# A nanobody against the strand surface of CcmA

The starting design was a 125-residue nanobody set against a surface made mostly of strands on CcmA, a Leptospiraceae protein involved in cell shape determination. Every structure and binding outcome described here was computed, not measured.

Target sequence: MAAKESRRRGEATVFASGSAFKGNLQFARPLKIQGKYEGEIKGTDALEIGPQAKIQAHIEATHVVVFGHVTGNVVATEKVELRQGATLIGNIRAPKLEIDDGVIFEGQCEMKQNAQLEKAS

Starting nanobody: QVQLVESGGGSVQAGGSLRLSCAASGKTDSIKAMGWFRQAPGKEREGVAALHVGLGFTYYADSVKGRFTVSLDNAKNTVYLQMNSLKPEDTALYYCAAAGPNPYNPLKPELYDYWGQGTQVTVSA

The two are predicted to dock like this:
Amino acid sequence: MAAKESRRRGEATVFASGSAFKGNLQFARPLKIQGKYEGEIKGTDALEIGPQAKIQAHIEATHVVVFGHVTGNVVATEKVELRQGATLIGNIRAPKLEIDDGVIFEGQCEMKQNAQLEKAS
Amino acid sequence: QVQLVESGGGSVQAGGSLRLSCAASGKTDSIKAMGWFRQAPGKEREGVAALHVGLGFTYYADSVKGRFTVSLDNAKNTVYLQMNSLKPEDTALYYCAAAGPNPYNPLKPELYDYWGQGTQVTVSA
């Protein structure tokens, strides 16, 4: 019984509370950030921003779930969730956006799955 | 590396228009953001307008919203700043800048890696 329950939980990389990083992060498996991060975060899986996290980053992922504080843009290919207690200052692009009651969101939201680039070439 | 060359500055009366251009050359495929910054005498350099390359988001300082438009011509690696309804307080040296990684705040000059030498814009009353 215990072994089957551990298999039901996804494995995620966790940047624990008290951590602080700067730079350009790439990830391909679920990532949870509970500390401070500054820079660029780009991945091909889900990102969770913990309730004590303070993030100053341009973020790209499949799903982004925010409990903490984010300054920057969030681009998700599937969904963004702003959960109770969250603050997001910046722009969101995602096909689906869920915002809990009491969330602080300041910025523009574009709910599209595909953006067509219309630059002169 | 990346070189940035601004052009299009000049003198104009209040209410007039100018278009600034910034041509990027060198290893431009690594650039993820480009922006315009300005510095008036005795003031700190401040963000005016910026964009992410490829993402379509644009950013404007509150003082220029509705009057200035930033745009990018990818084929020419050139970013433009259309400045309409110019005011004397827009008088400044205008710089083009480019960033390798996407900045989390595209109007923050500290997040930009490459800088042009600037072009003067003077708006008389």

Residues are numbered sequentially along each chain, not by an antibody scheme. In the binder's CDR2 loop, His52 and Tyr59 hydrogen-bonded to target Asn73, Leu55 made a backbone hydrogen bond with target Arg93, and Phe57 rested on target Asn91 and Arg93. In CDR3, Pro101 touched target Asn24, while Asn102 bonded to target Glu40 and leaned on target His58. Binder Tyr104 lay across target Glu38, Gln56 and Ala57, hydrogen-bonding to the glutamate and glutamine.

Each variant was made by editing the best binder so far, called the parent sequence.

## 1. Positions 57 and 101

With tryptophan in place of Phe57 and lysine in place of Pro101, the prediction was for stronger binding. The larger ring kept the contacts with target Asn91 and Arg93, spread onto Asn73, Val75, Ile92 and Glu110, and hydrogen-bonded to that glutamate, which a phenylalanine ring cannot do. The lysine still touched target Asn24 and also reached the oppositely charged Glu40. Either edit could have contributed, and both were carried forward.

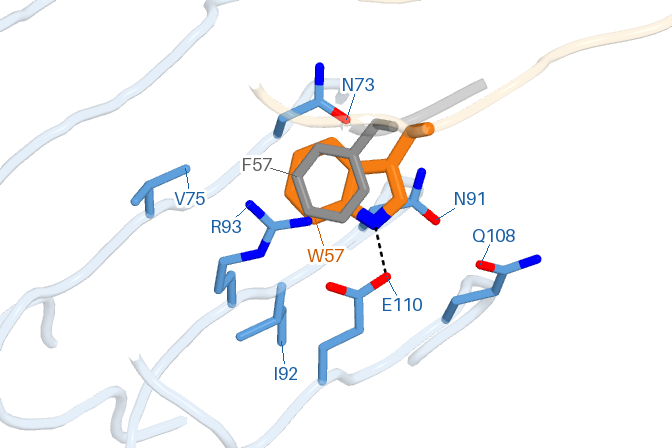
Tryptophan (orange, new) in place of Phe57 (gray, old), with target residues in blue, including Asn73, Val75, Asn91, Arg93 and Glu110. Throughout, dashed lines are the polar contacts of just the one model drawn; the text counts only contacts that most of the models share.

## 2. Positions 55 and 57

If glutamine was put in place of Leu55 and phenylalanine in place of Trp57, predicted binding was far poorer. Gln55 kept the backbone bond to target Arg93 and added a hydrogen bond to target His58, and binder Asn102 gained one to target Glu40. The smaller ring, however, retreated to target Asn91 and Arg93. The new bonds may not have repaid the lost tryptophan contacts, though removing leucine could also have mattered. The parent sequence stood.

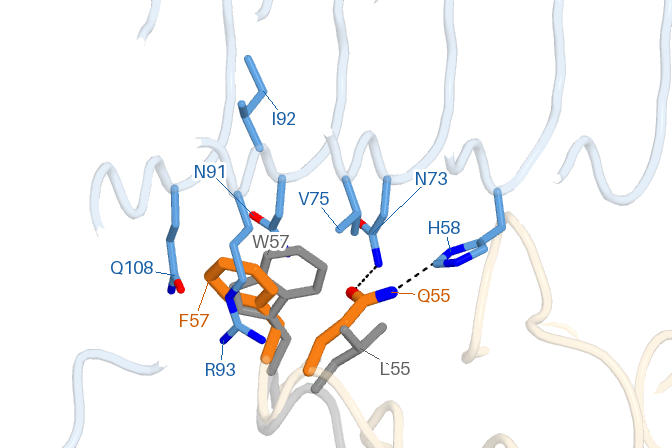
Phenylalanine in place of Trp57 and glutamine in place of Leu55, near target His58, Asn73, Val75, Asn91 and Arg93.

## 3. Positions 56 and 59

For the variant with asparagine in place of both Gly56 and Tyr59, binding was expected to decrease relative to the parent sequence. Position 56 had no lasting target contact with either residue. Tyr59 had been hydrogen-bonding to target Asn73 and Asn91, and asparagine lost those bonds, probably because it was too short to reach. Neither edit was kept.

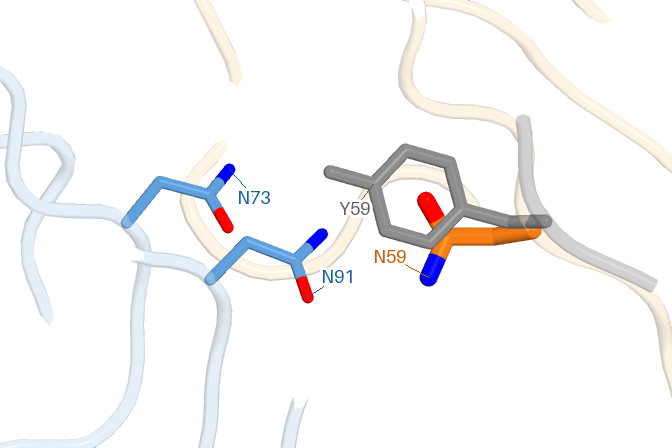
Asparagine in place of Tyr59, with target Asn73 and Asn91.

## 4. Position 52

With aspartate in place of His52, the modelled binder appeared to outbind the parent sequence. The hydrogen bond to target Asn73 persisted, and binder Asn102 gained one to target Lys42. A carboxylate is a good acceptor for an asparagine amide, so the gain may have come from a better local bond, the adjustment in CDR3, or both. Asp52 was carried forward.

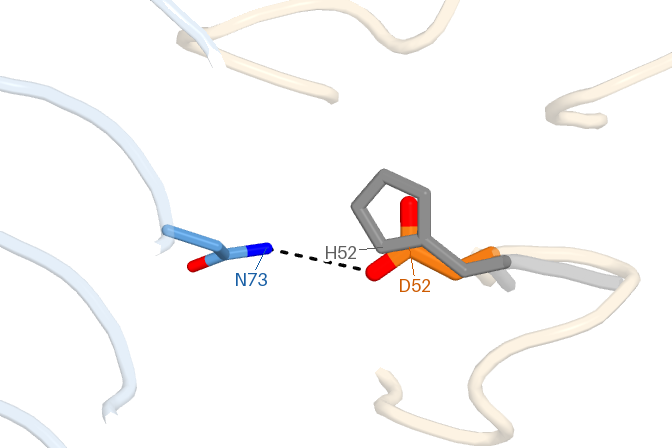
Aspartate in place of His52, beside target Asn73.

## 5. Positions 53 and 54

On this prediction, isoleucine in place of Val53 and threonine in place of Gly54 would make binding much weaker. Neither position engaged the target consistently before or after, so the contacts did not explain the loss. Extra bulk might have disturbed the shape of CDR2. The edits were dropped.

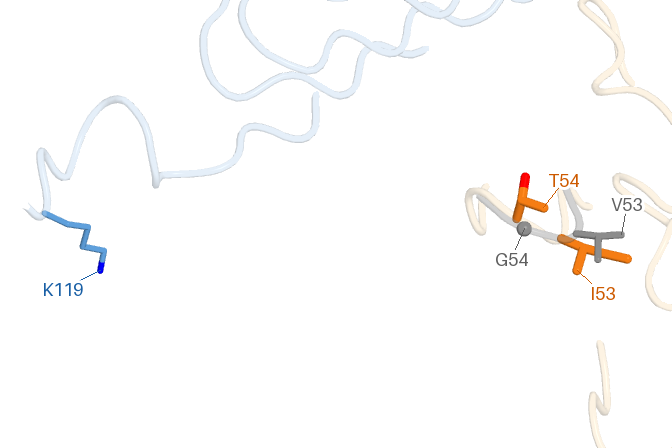
Isoleucine in place of Val53 and threonine in place of Gly54, with target Lys119.

## 6. Positions 29 and 53

If serine was put in place of Asp29 and isoleucine in place of Val53, binding was predicted to be poorer. Position 29, in CDR1, formed no stable contact with the target in either design, and neither did position 53. Ile53 had now appeared in two losing variants, which was suggestive but did not isolate it. The parent sequence was retained.

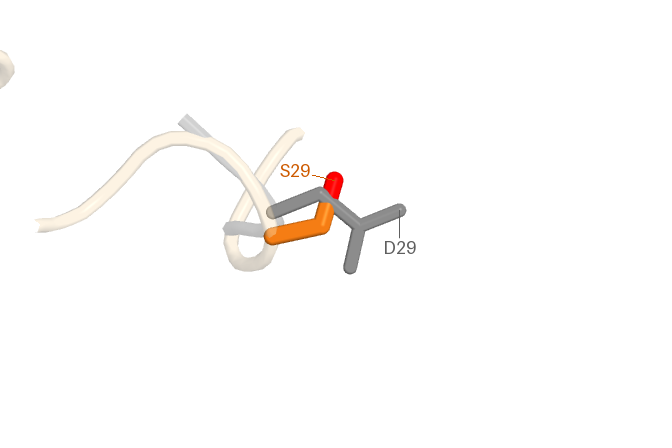
Serine in place of Asp29, with no target residue near enough to be drawn.

## 7. Positions 59 and 104

Once isoleucine stood in place of Tyr59 and asparagine in place of Tyr104, binding was expected to fall far below that of the parent sequence. The variant could not be placed reliably on the target. In the parent sequence, Tyr59 had bonded to target Asn73, while Tyr104 had bonded to target Glu38 and covered it along with Gln56, Ala57 and Thr71. Removing both rings plausibly loosened both loops, and the edits were discarded.

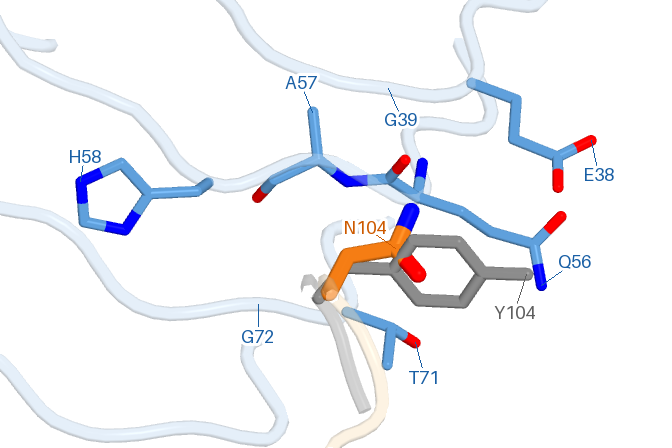
Asparagine in place of Tyr104, laid onto the parent sequence's pose near target Glu38, Gln56, Ala57 and Thr71.

## 8. Position 54

With threonine alone in place of Gly54, the binder appeared to roughly match the parent sequence in predicted binding. Neither residue held a lasting target contact. This suggested that the loss in variant 5 came from Ile53 or from its pairing with threonine. The edit was not adopted.

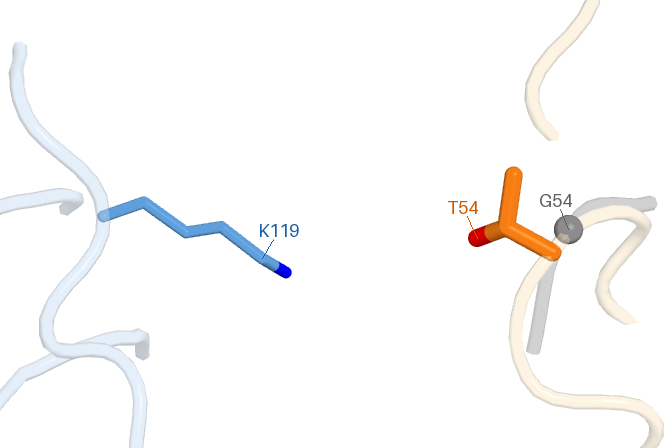
Threonine in place of Gly54, with target Lys119.

## 9. Positions 57 and 104

On this prediction, histidine in place of both Trp57 and Tyr104 would make binding far weaker. No dependable bound arrangement emerged. Histidine is aromatic but smaller and more polar, and it may have been unable to reproduce tryptophan's spread around target Asn91 or tyrosine's reach to target Glu38. The two effects could not be separated, and neither edit was kept.

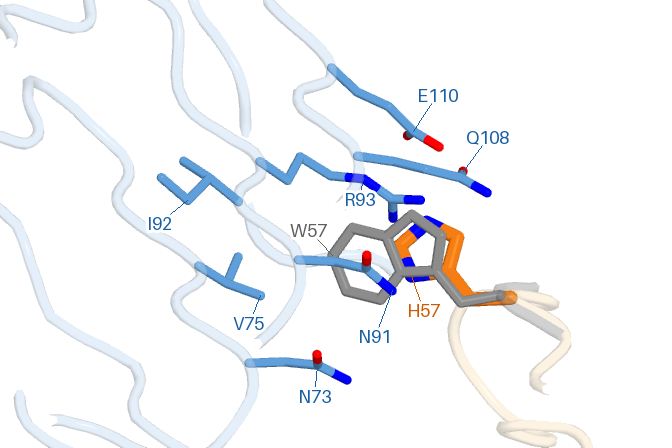
Histidine in place of Trp57, laid onto the parent sequence's pose among target Asn73, Val75, Asn91, Arg93 and Glu110.

## 10. Positions 110 and 111

If serine was put in place of the binder's Glu110 and glutamine in place of its Leu111, computed binding was better. Binder position 110 had no regular target partner before or after. Leu111 had only grazed target Glu38, and glutamine made no persistent contact. The contacts therefore did not explain the gain, although shedding a negative charge might have suited a loop facing target Glu38 and Glu40. Both edits were carried forward.

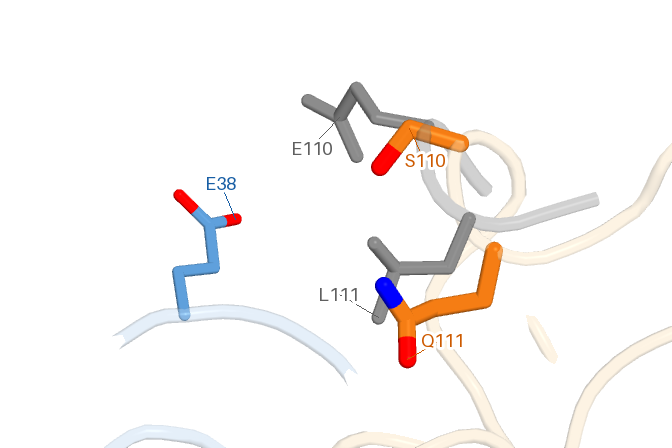
Serine in place of binder Glu110 and glutamine in place of Leu111, with target Glu38.

## 11. Positions 55 and 104

For the variant with isoleucine in place of Leu55 and leucine in place of Tyr104, binding was expected to drop sharply relative to the parent sequence. Its position on the target was uncertain. Leu55 had rested against target Val75, and Tyr104 against target Glu38, Gln56 and Ala57. Leucine at 104 offered neither a flat ring nor a hydroxyl, a plausible cause, though Ile55 may have contributed. The parent sequence stood.

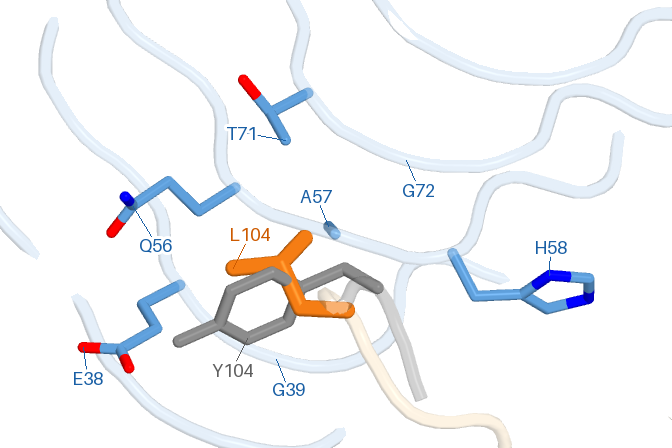
Leucine in place of Tyr104, laid onto the parent sequence's pose by target Glu38, Gln56 and Ala57.

## 12. Positions 55 and 104 again

With isoleucine in place of Leu55 and tryptophan in place of Tyr104, the modelled binder appeared to underperform the parent sequence. Ile55 kept the backbone bond to target Arg93 but lost touch with target Val75. Trp104 covered target Glu38, Gln56, Ala57 and Thr71, without tyrosine's hydrogen bond. Either loss could have mattered, and the edits were dropped. Still, this variant differed from the previous one only at 104, so its milder setback suggested that a broad ring fitted there better than leucine.

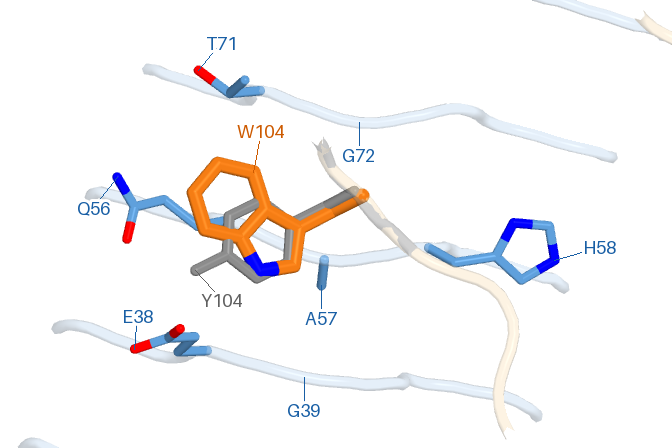
Tryptophan in place of Tyr104, with target Glu38, Gln56, Ala57 and Thr71.

## 13. Positions 101 and 104

On this prediction, tyrosine in place of Lys101 and lysine in place of Tyr104 would make binding much weaker. The complex was too uncertain for new contacts to be read. The exchange removed both the positive charge beside target Glu40 and the ring over target Gln56 and Ala57. Lysine at 104 could in principle have paired with target Glu38, but apparently did not compensate. Neither edit was kept.

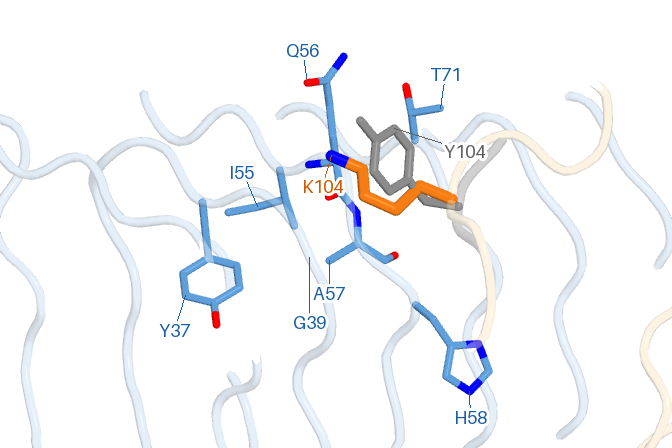
Lysine in place of Tyr104, laid onto the parent sequence's pose near target Tyr37, Gln56, Ala57, His58 and Thr71.

## 14. Position 104

If isoleucine alone was put in place of Tyr104, predicted binding was far poorer. This single edit was enough to leave the binder without a trustworthy placement. Hydrophobicity thus seemed insufficient here, probably because a branched side chain could neither lie flat across target Gln56 and Ala57 nor bond to target Glu38. Tyrosine was retained.

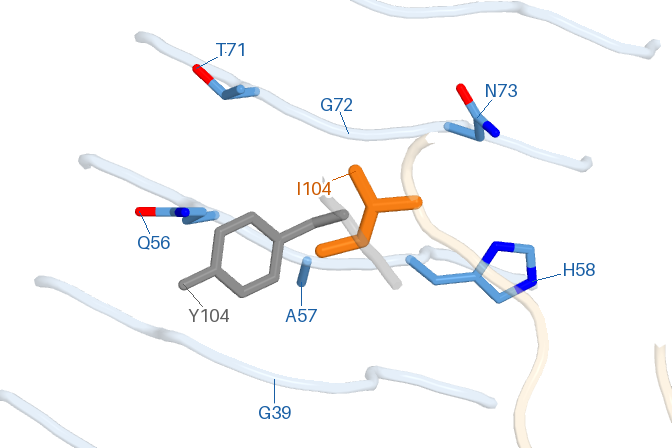
Isoleucine in place of Tyr104, with target Gln56, Ala57, His58, Thr71 and Asn73.

## 15. Positions 101 and 105

Once glutamate stood in place of Lys101 and arginine in place of Asn105, binding was expected to decrease greatly relative to the parent sequence. Glu101 gained a hydrogen bond to target Asn24, and Arg105 reached target Thr71, where asparagine had made no lasting contact. But Glu101 also set a negative charge against target Glu40. That repulsion plausibly outweighed the added contacts, although the arginine's effect was not isolated. The edits were discarded.

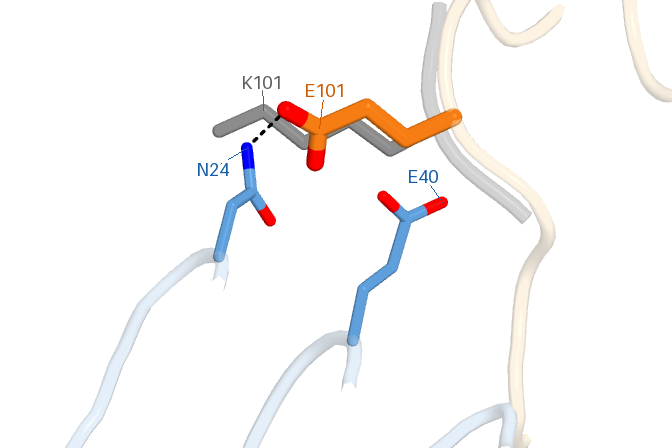
Glutamate in place of Lys101, beside target Asn24 and Glu40.

## The resulting design and the target's preferences

The best design was variant 10, predicted to bind far better than the start. It carried the new residues Asp52, Trp57, Lys101, Ser110 and Gln111.

Final nanobody: QVQLVESGGGSVQAGGSLRLSCAASGKTDSIKAMGWFRQAPGKEREGVAALDVGLGWTYYADSVKGRFTVSLDNAKNTVYLQMNSLKPEDTALYYCAAAGKNPYNPLKPSQYDYWGQGTQVTVSA

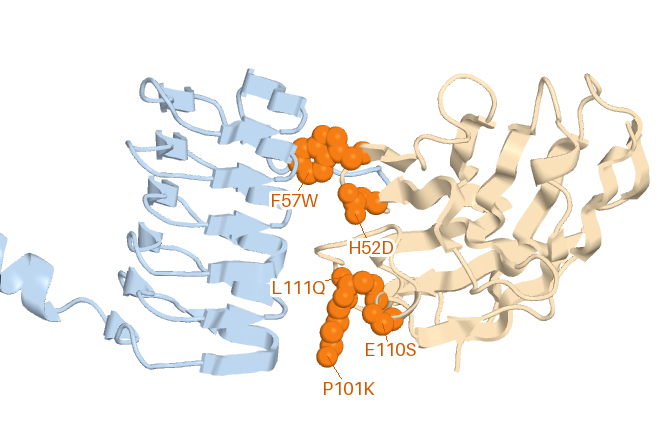
The whole final complex, with the target pale blue, the binder pale orange and the side chains that differ from the start as orange spheres.

The predictions favored a large aromatic residue in each contacting loop. In CDR2, Trp57 covered the surface around target Asn91 and bonded to target Glu110. Around it, Asp52 and the long polar Tyr59 bonded to target Asn73, and Leu55 met target Val75 and Arg93. In CDR3, Tyr104 supplied a flat ring for target Gln56 and Ala57 and a hydrogen bond to target Glu38. Lys101 offered positive charge beside target Glu40, and Asn102 bonded to target Glu40 and Lys42. Neutral polar residues at binder positions 110 and 111 were favored as a pair.

The predictions argued most directly against replacing Tyr104. On the evidence of paired edits, they also disfavored smaller rings at 57, shorter side chains at 59, replacements for Leu55, isoleucine at 53, and a negative charge at 101 facing target Glu40.